Q: The target is a glutaredoxin domain-containing protein from Bacillaceae, with this sequence: MENQVVVYISDACEECERMVALLDKEDVEYKLKNISENKQHLHDLQKEHIYATPALLIKGKKVLGYQEQRIKQLLMRL
The starting antibody Fv is: VH: EVQLVESGGGLVKPGGSLKLSCAASGFTFSSFNMSWVRQTPEKRLELVAHIRRSGGLTYYPDTVKGRFTISRDNAKNTLYLQMSSLKSEDTAMYYCTRSVLLNNALGYWGQGTTLTVSS VL: DIVMTQSHKFMSTSVGDRVSITCKASQDVEVNLAWYQQRPGQSPKLLIYSASRRHTGVPDRFTGSGSGTDFTFTISSVQAEDLAVYYCQQYDNLPWTFGGGTKLEIK
Where does the antibody sit?

A: It covers an acidic surface: helix residues including Glu17, Val20, Ala21 and Asp24, strand residues including Ile9 and Lys31, and loop residues including Asp11, Asp27, Tyr30 and Glu37. All structures and outcomes here are computed predictions, with no binding measurements behind them. Numbering is sequential along each chain. Antibody residues carry VH or VL, and the others belong to the target.

Q: What does VH Arg53Asn do?

A: It is predicted to destabilize the complex severely. This CDR-H2 arginine forms salt bridges with Glu17 and Asp24 and rests against Ala21. The variant has no reliable pose, probably because short, neutral asparagine replaces neither the charge nor the packing.

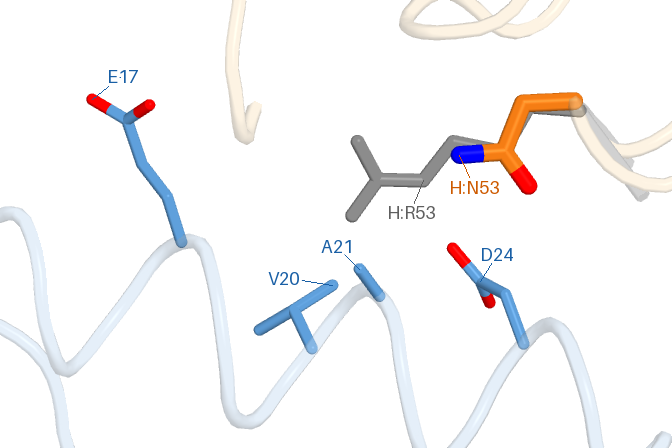
VH Arg53Asn near Glu17, Ala21 and Asp24, with the old side chain gray, the new one orange and target residues blue. Only one of the repeated predictions is pictured each time, with dashes for its possible hydrogen bonds; the text counts only contacts that most of the models share.

Q: And VH Arg52His with VH Gly56His?

A: The pair comes out far behind in the prediction. In CDR-H2, VH Arg52 pairs with Asp24 and lies against Tyr30, while VH Gly56 grazes Asp27. No dependable pose remains. Mostly neutral histidine may forfeit the salt bridge, but either mutation could be responsible.

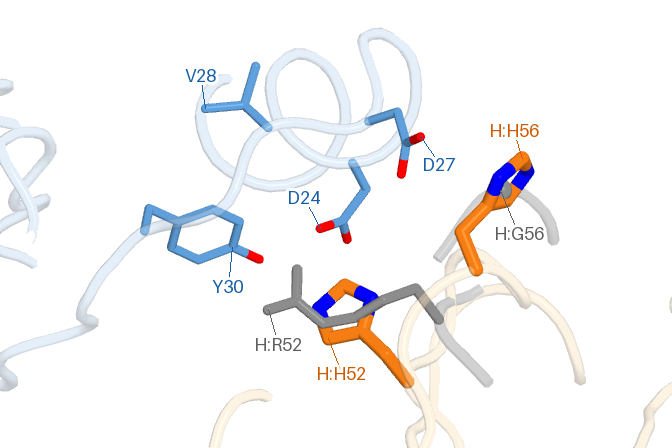
VH Arg52His and VH Gly56His near Asp24, Asp27 and Tyr30.

Q: What about VH Arg52Lys?

A: It is predicted to boost binding. Lysine keeps the Asp24 salt bridge and hydrogen-bonds to Tyr30, where arginine only packed. Its compact charged tip seems to suit both partners. This variant becomes the parent sequence.

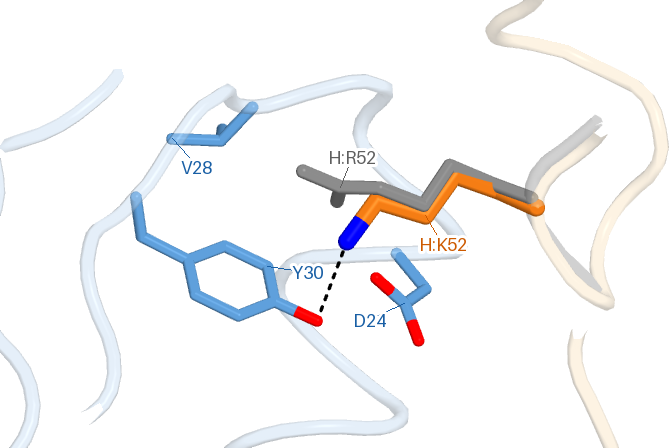
VH Arg52Lys near Asp24 and Tyr30.

Q: How does VH Gly56Glu fare?

A: It falls behind the parent sequence in the prediction. Where glycine hardly reaches Asp27, glutamate presses a negative charge against it, so repulsion is a likely cause. VH Arg53 also loses its Glu17 salt bridge.

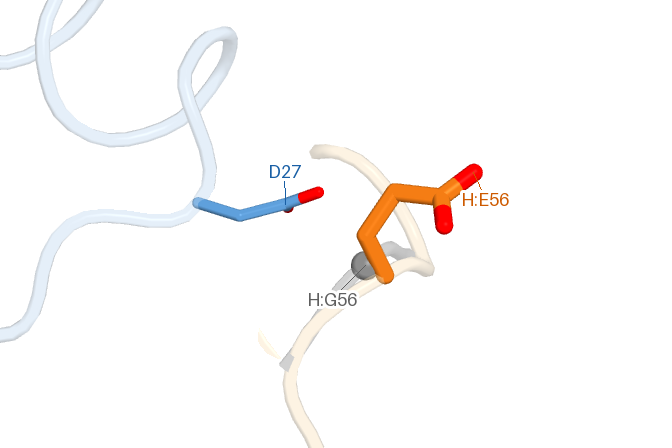
VH Gly56Glu beside Asp27.

Q: VH Leu57Tyr together with VL Arg53Ile?

A: They are predicted to diminish binding sharply. In the parent sequence, VH Leu57 in CDR-H2 leans on Asp27, and VL Arg53 in CDR-L2 forms salt bridges with Asp11 and Glu37. The variant's placement is uncertain. Isoleucine cannot pair with those acids, though tyrosine's bulk may also matter.

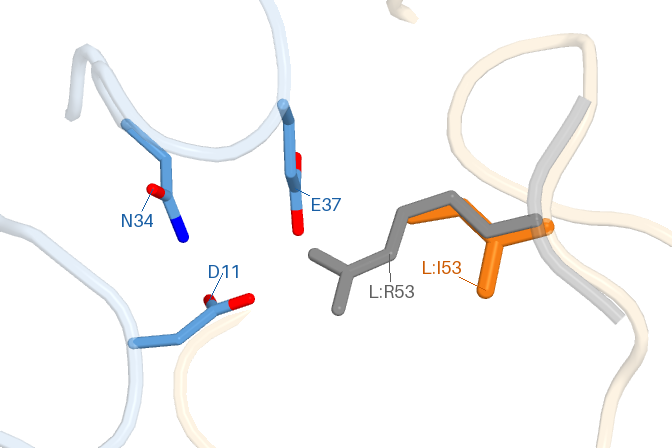
VL Arg53Ile near Asp11 and Glu37.

Q: What happens with VH Gly56Asp and VL Asp92Glu?

A: Strong destabilization of the complex is predicted, with no trustworthy pose. The first mutation puts an acid near Asp27. The second lengthens the CDR-L3 side chain that forms a salt bridge with Lys31. Repulsion and altered reach are both plausible, and cannot be separated here.

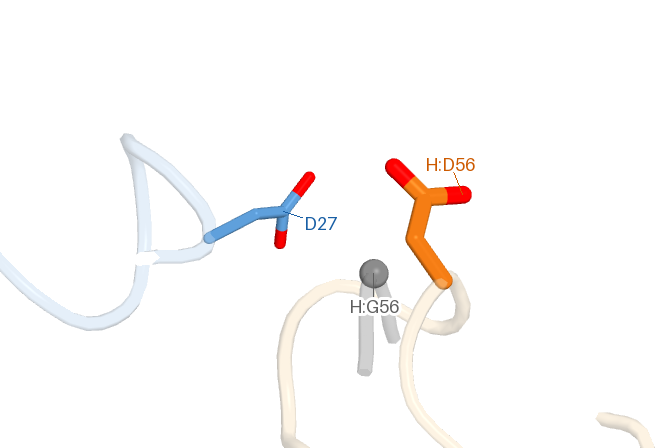
VH Gly56Asp beside Asp27.

Q: And VH Leu57Phe with VH Leu102Phe?

A: This variant trails far behind in the prediction. VH Leu57 contacts Asp27, and VH Leu102 in CDR-H3 nestles against Ile9, Glu17 and Val20. Phenylalanine is also hydrophobic, but no settled pose emerges, so a rigid ring may be too bulky at one or both positions.

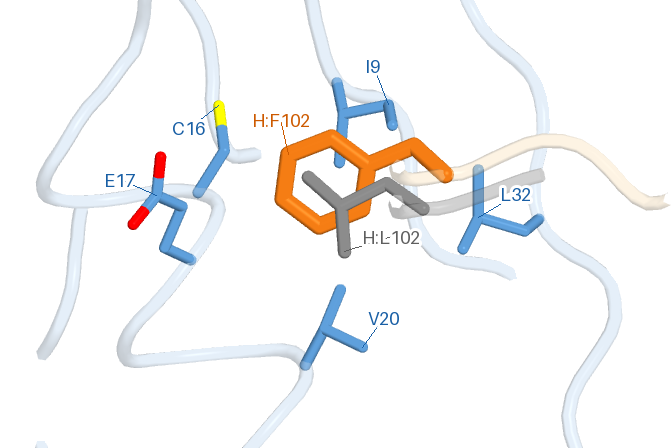
VH Leu102Phe near Ile9, Glu17 and Val20, from the variant with VH Leu57Phe.

Q: What if VH Leu102Phe accompanies VL Ser50Tyr?

A: Predicted binding is greatly diminished. Besides changing the leucine on Ile9 and Val20, this replaces a small CDR-L2 serine that hydrogen-bonds to Glu37. The pose is unreliable, and either ring could be crowding the target.

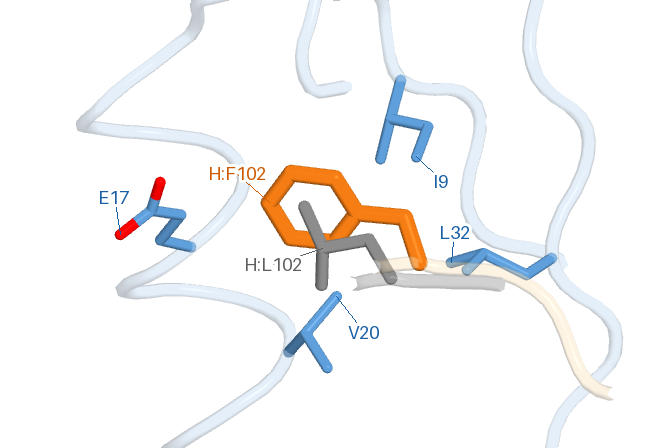
VH Leu102Phe near Ile9 and Val20, from the variant with VL Ser50Tyr.

Q: VH Gly56Pro with VL Ser50Thr?

A: They are predicted to destabilize the complex heavily, leaving no credible pose. Proline restricts the backbone near Asp27, while threonine keeps a hydroxyl but adds a methyl beside Glu37. Either could disturb the fit.

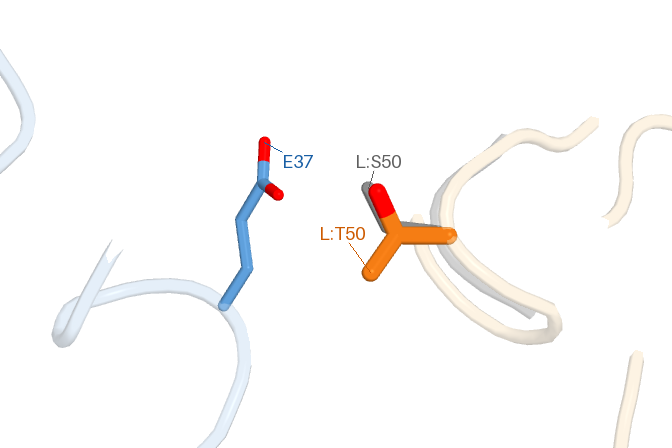
VL Ser50Thr beside Glu37.

Q: And VL Ser50Asn alone?

A: It comes out far behind in the prediction. Asparagine can donate hydrogen bonds, yet the serine's close contact with Glu37 gives way to an uncertain pose. All three larger residues tried here appear in poor variants, suggesting tight space, although only this one is isolated.

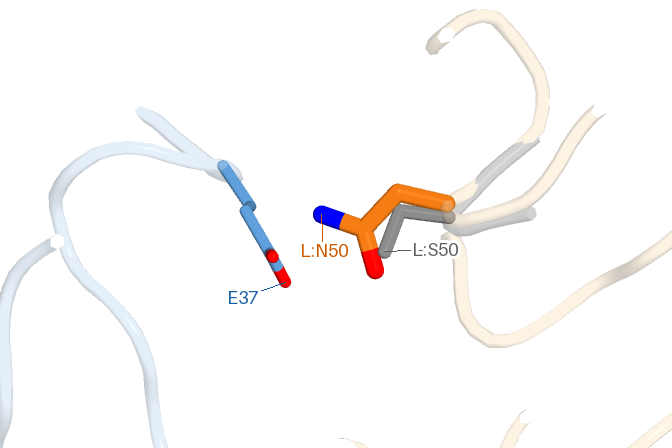
VL Ser50Asn beside Glu37.

Q: What do VH Leu57Val and VL Asn93Tyr do?

A: They are predicted to diminish binding. Shorter valine loses leucine's contact with Asp27, and tyrosine in CDR-L3 has no lasting contact where asparagine brushes Lys31. The VH Arg53 salt bridge to Glu17 also disappears. Neither mutation can be singled out.

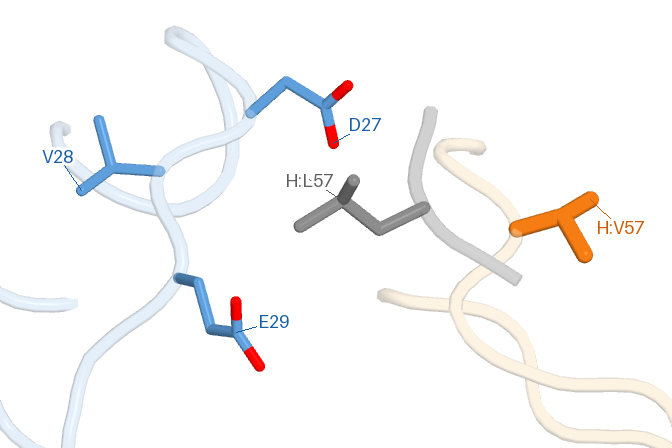
VH Leu57Val near Asp27 and Glu29.

Q: How about VH Arg53Ile?

A: The prediction puts it behind the parent sequence. Isoleucine packs against Ala21, Asp24 and Lys25, but both salt bridges go. So do the hydrogen bonds from VH Ser54 to the Asp24 backbone and from VH Asn103 to Glu37. VH Lys52, VH Leu101 and VH Leu102 gain packing. Hydrophobic contact may explain why isoleucine costs less than asparagine, but it apparently cannot replace the charge.

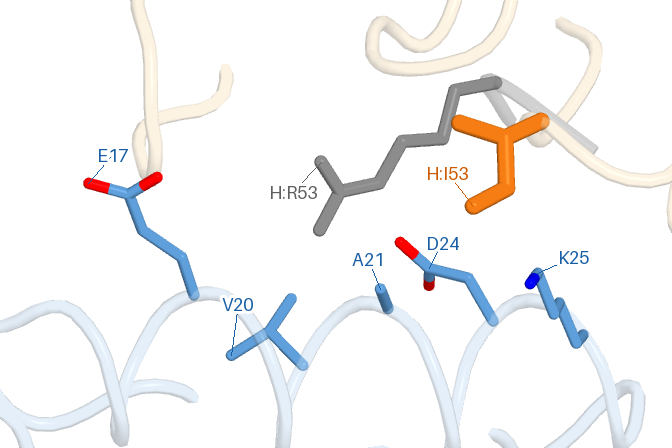
VH Arg53Ile near Glu17, Ala21, Asp24 and Lys25.

Q: And VL Arg53Ser?

A: It is predicted to destabilize the complex. Arginine bridges Asp11 and Glu37, whereas serine makes no persistent target contact. These acids seem to call for a long, positive side chain.

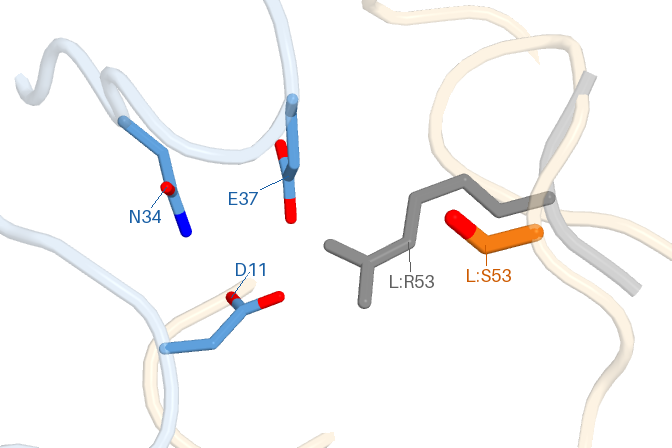
VL Arg53Ser near Asp11 and Glu37.

Q: What does VH Ser31Thr change?

A: It comes out about level in the prediction. Neither side chain at this CDR-H1 position holds a contact with the target. VL Asp92 gains a backbone hydrogen bond to Lys31, but the parent sequence stays as it is.

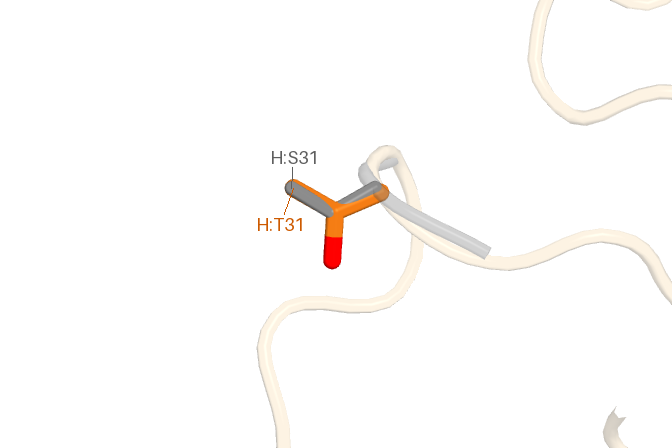
VH Ser31Thr, with no target residue close enough to draw.

Q: VH Asn33Asp with VL Glu30Asp?

A: Together they are predicted to stabilize the complex. In CDR-L1, glutamate only skims Asn38 and His41, while the shorter aspartate hydrogen-bonds to both. VL Asp92 also gains the backbone hydrogen bond to Lys31. In CDR-H1, VH Asp33 turns a faint contact with Asp24 into a close meeting of like charges. The new bonds may outweigh that, but neither mutation is tested alone. Both enter the parent sequence.

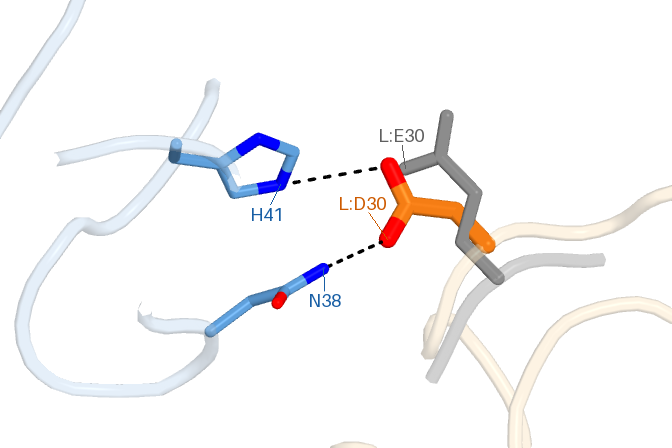
VL Glu30Asp near Asn38 and His41.

Q: What about VH Arg53Thr and VH Asn103Gly?

A: They land far behind in the prediction. Threonine scarcely reaches Asp24, giving up arginine's salt bridge there and its packing on Ala21. In CDR-H3, glycine loses asparagine's hydrogen bond to Glu37 and only grazes Leu32. VH Ser54 also loses its bond to the Asp24 backbone. These losses probably add up.

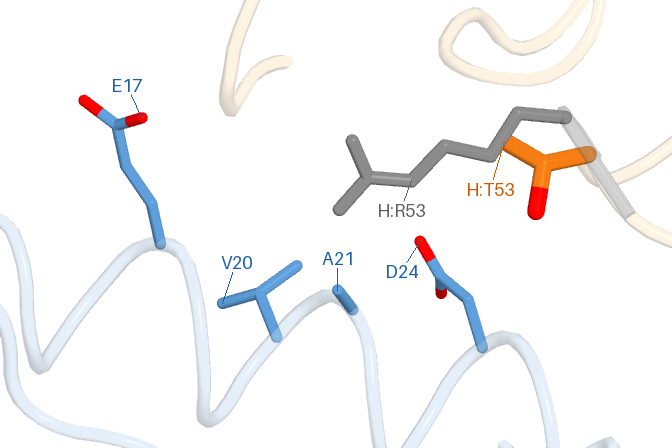
VH Arg53Thr near Ala21 and Asp24.

Q: And VH Ser54Asn?

A: It is predicted to diminish binding. This CDR-H2 serine hydrogen-bonds to both Asp27 and the Asp24 backbone. Asparagine keeps only the backbone bond and packs against Asp24, while VH Arg53 loses its packing on Ala21 and Asp24. The larger side chain may displace its neighbor.

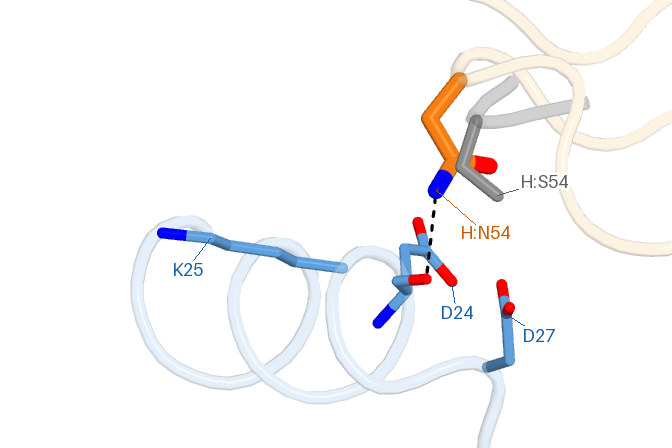
VH Ser54Asn near Asp24 and Asp27.

Q: How do VH Ser99Pro and VH Val100Leu fare?

A: The pair comes out ahead in the prediction and joins the parent sequence. Neither CDR-H3 position keeps a target contact before or after, so direct contacts do not explain the gain. One or both might help shape the loop carrying VH Leu102.

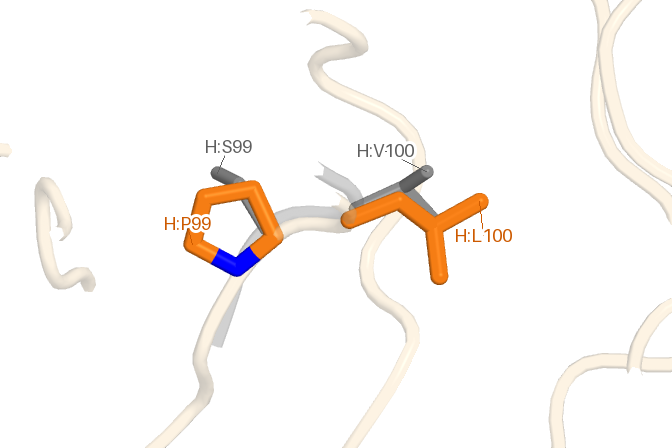
VH Ser99Pro and VH Val100Leu, with no target residue close enough to draw.

Q: Which design is best overall?

A: The one combining VH Asn33Asp, VH Arg52Lys, VH Ser99Pro, VH Val100Leu and VL Glu30Asp. It comes out far ahead of the start in the prediction, with a confidently modelled interface. Its sequence is: VH: EVQLVESGGGLVKPGGSLKLSCAASGFTFSSFDMSWVRQTPEKRLELVAHIKRSGGLTYYPDTVKGRFTISRDNAKNTLYLQMSSLKSEDTAMYYCTRPLLLNNALGYWGQGTTLTVSS VL: DIVMTQSHKFMSTSVGDRVSITCKASQDVDVNLAWYQQRPGQSPKLLIYSASRRHTGVPDRFTGSGSGTDFTFTISSVQAEDLAVYYCQQYDNLPWTFGGGTKLEIK

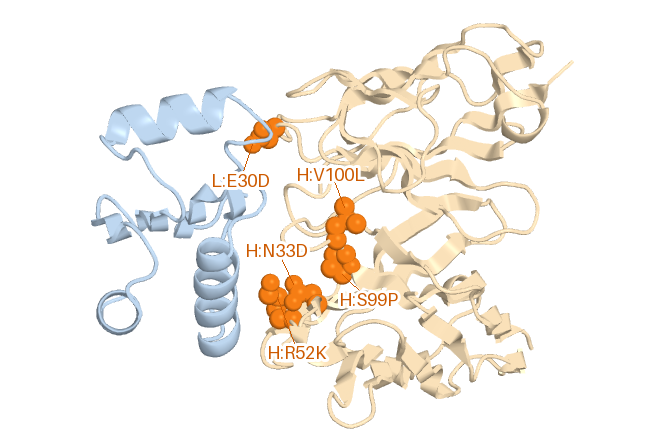
The final complex, with the target pale blue, the antibody pale orange and side chains that differ from the start as orange spheres.

Q: What does this target want from a binder?

A: The predictions favor long, positive side chains facing its acids: VH Lys52 at Asp24, VH Arg53 between Glu17 and Asp24, and VL Arg53 between Asp11 and Glu37. They favor serine's small hydroxyl at VH Ser54 and VL Ser50, and an unchanged VH Gly56.

The best design also has VH Leu102 on Ile9, Cys16, Glu17 and Val20, VH Leu57 on Asp27, and VH Asn103 bonding to Glu37. VL Asp30 engages Asn38 and His41, while VL Asp92 and VL Asn93 hold Lys31. These preferences are less certain, since those positions change only in pairs.

The predictions argue against neutralizing either arginine, enlarging either serine or putting an acid beside Asp27. More tentatively, they disfavor aromatic rings in place of the two contacting leucines.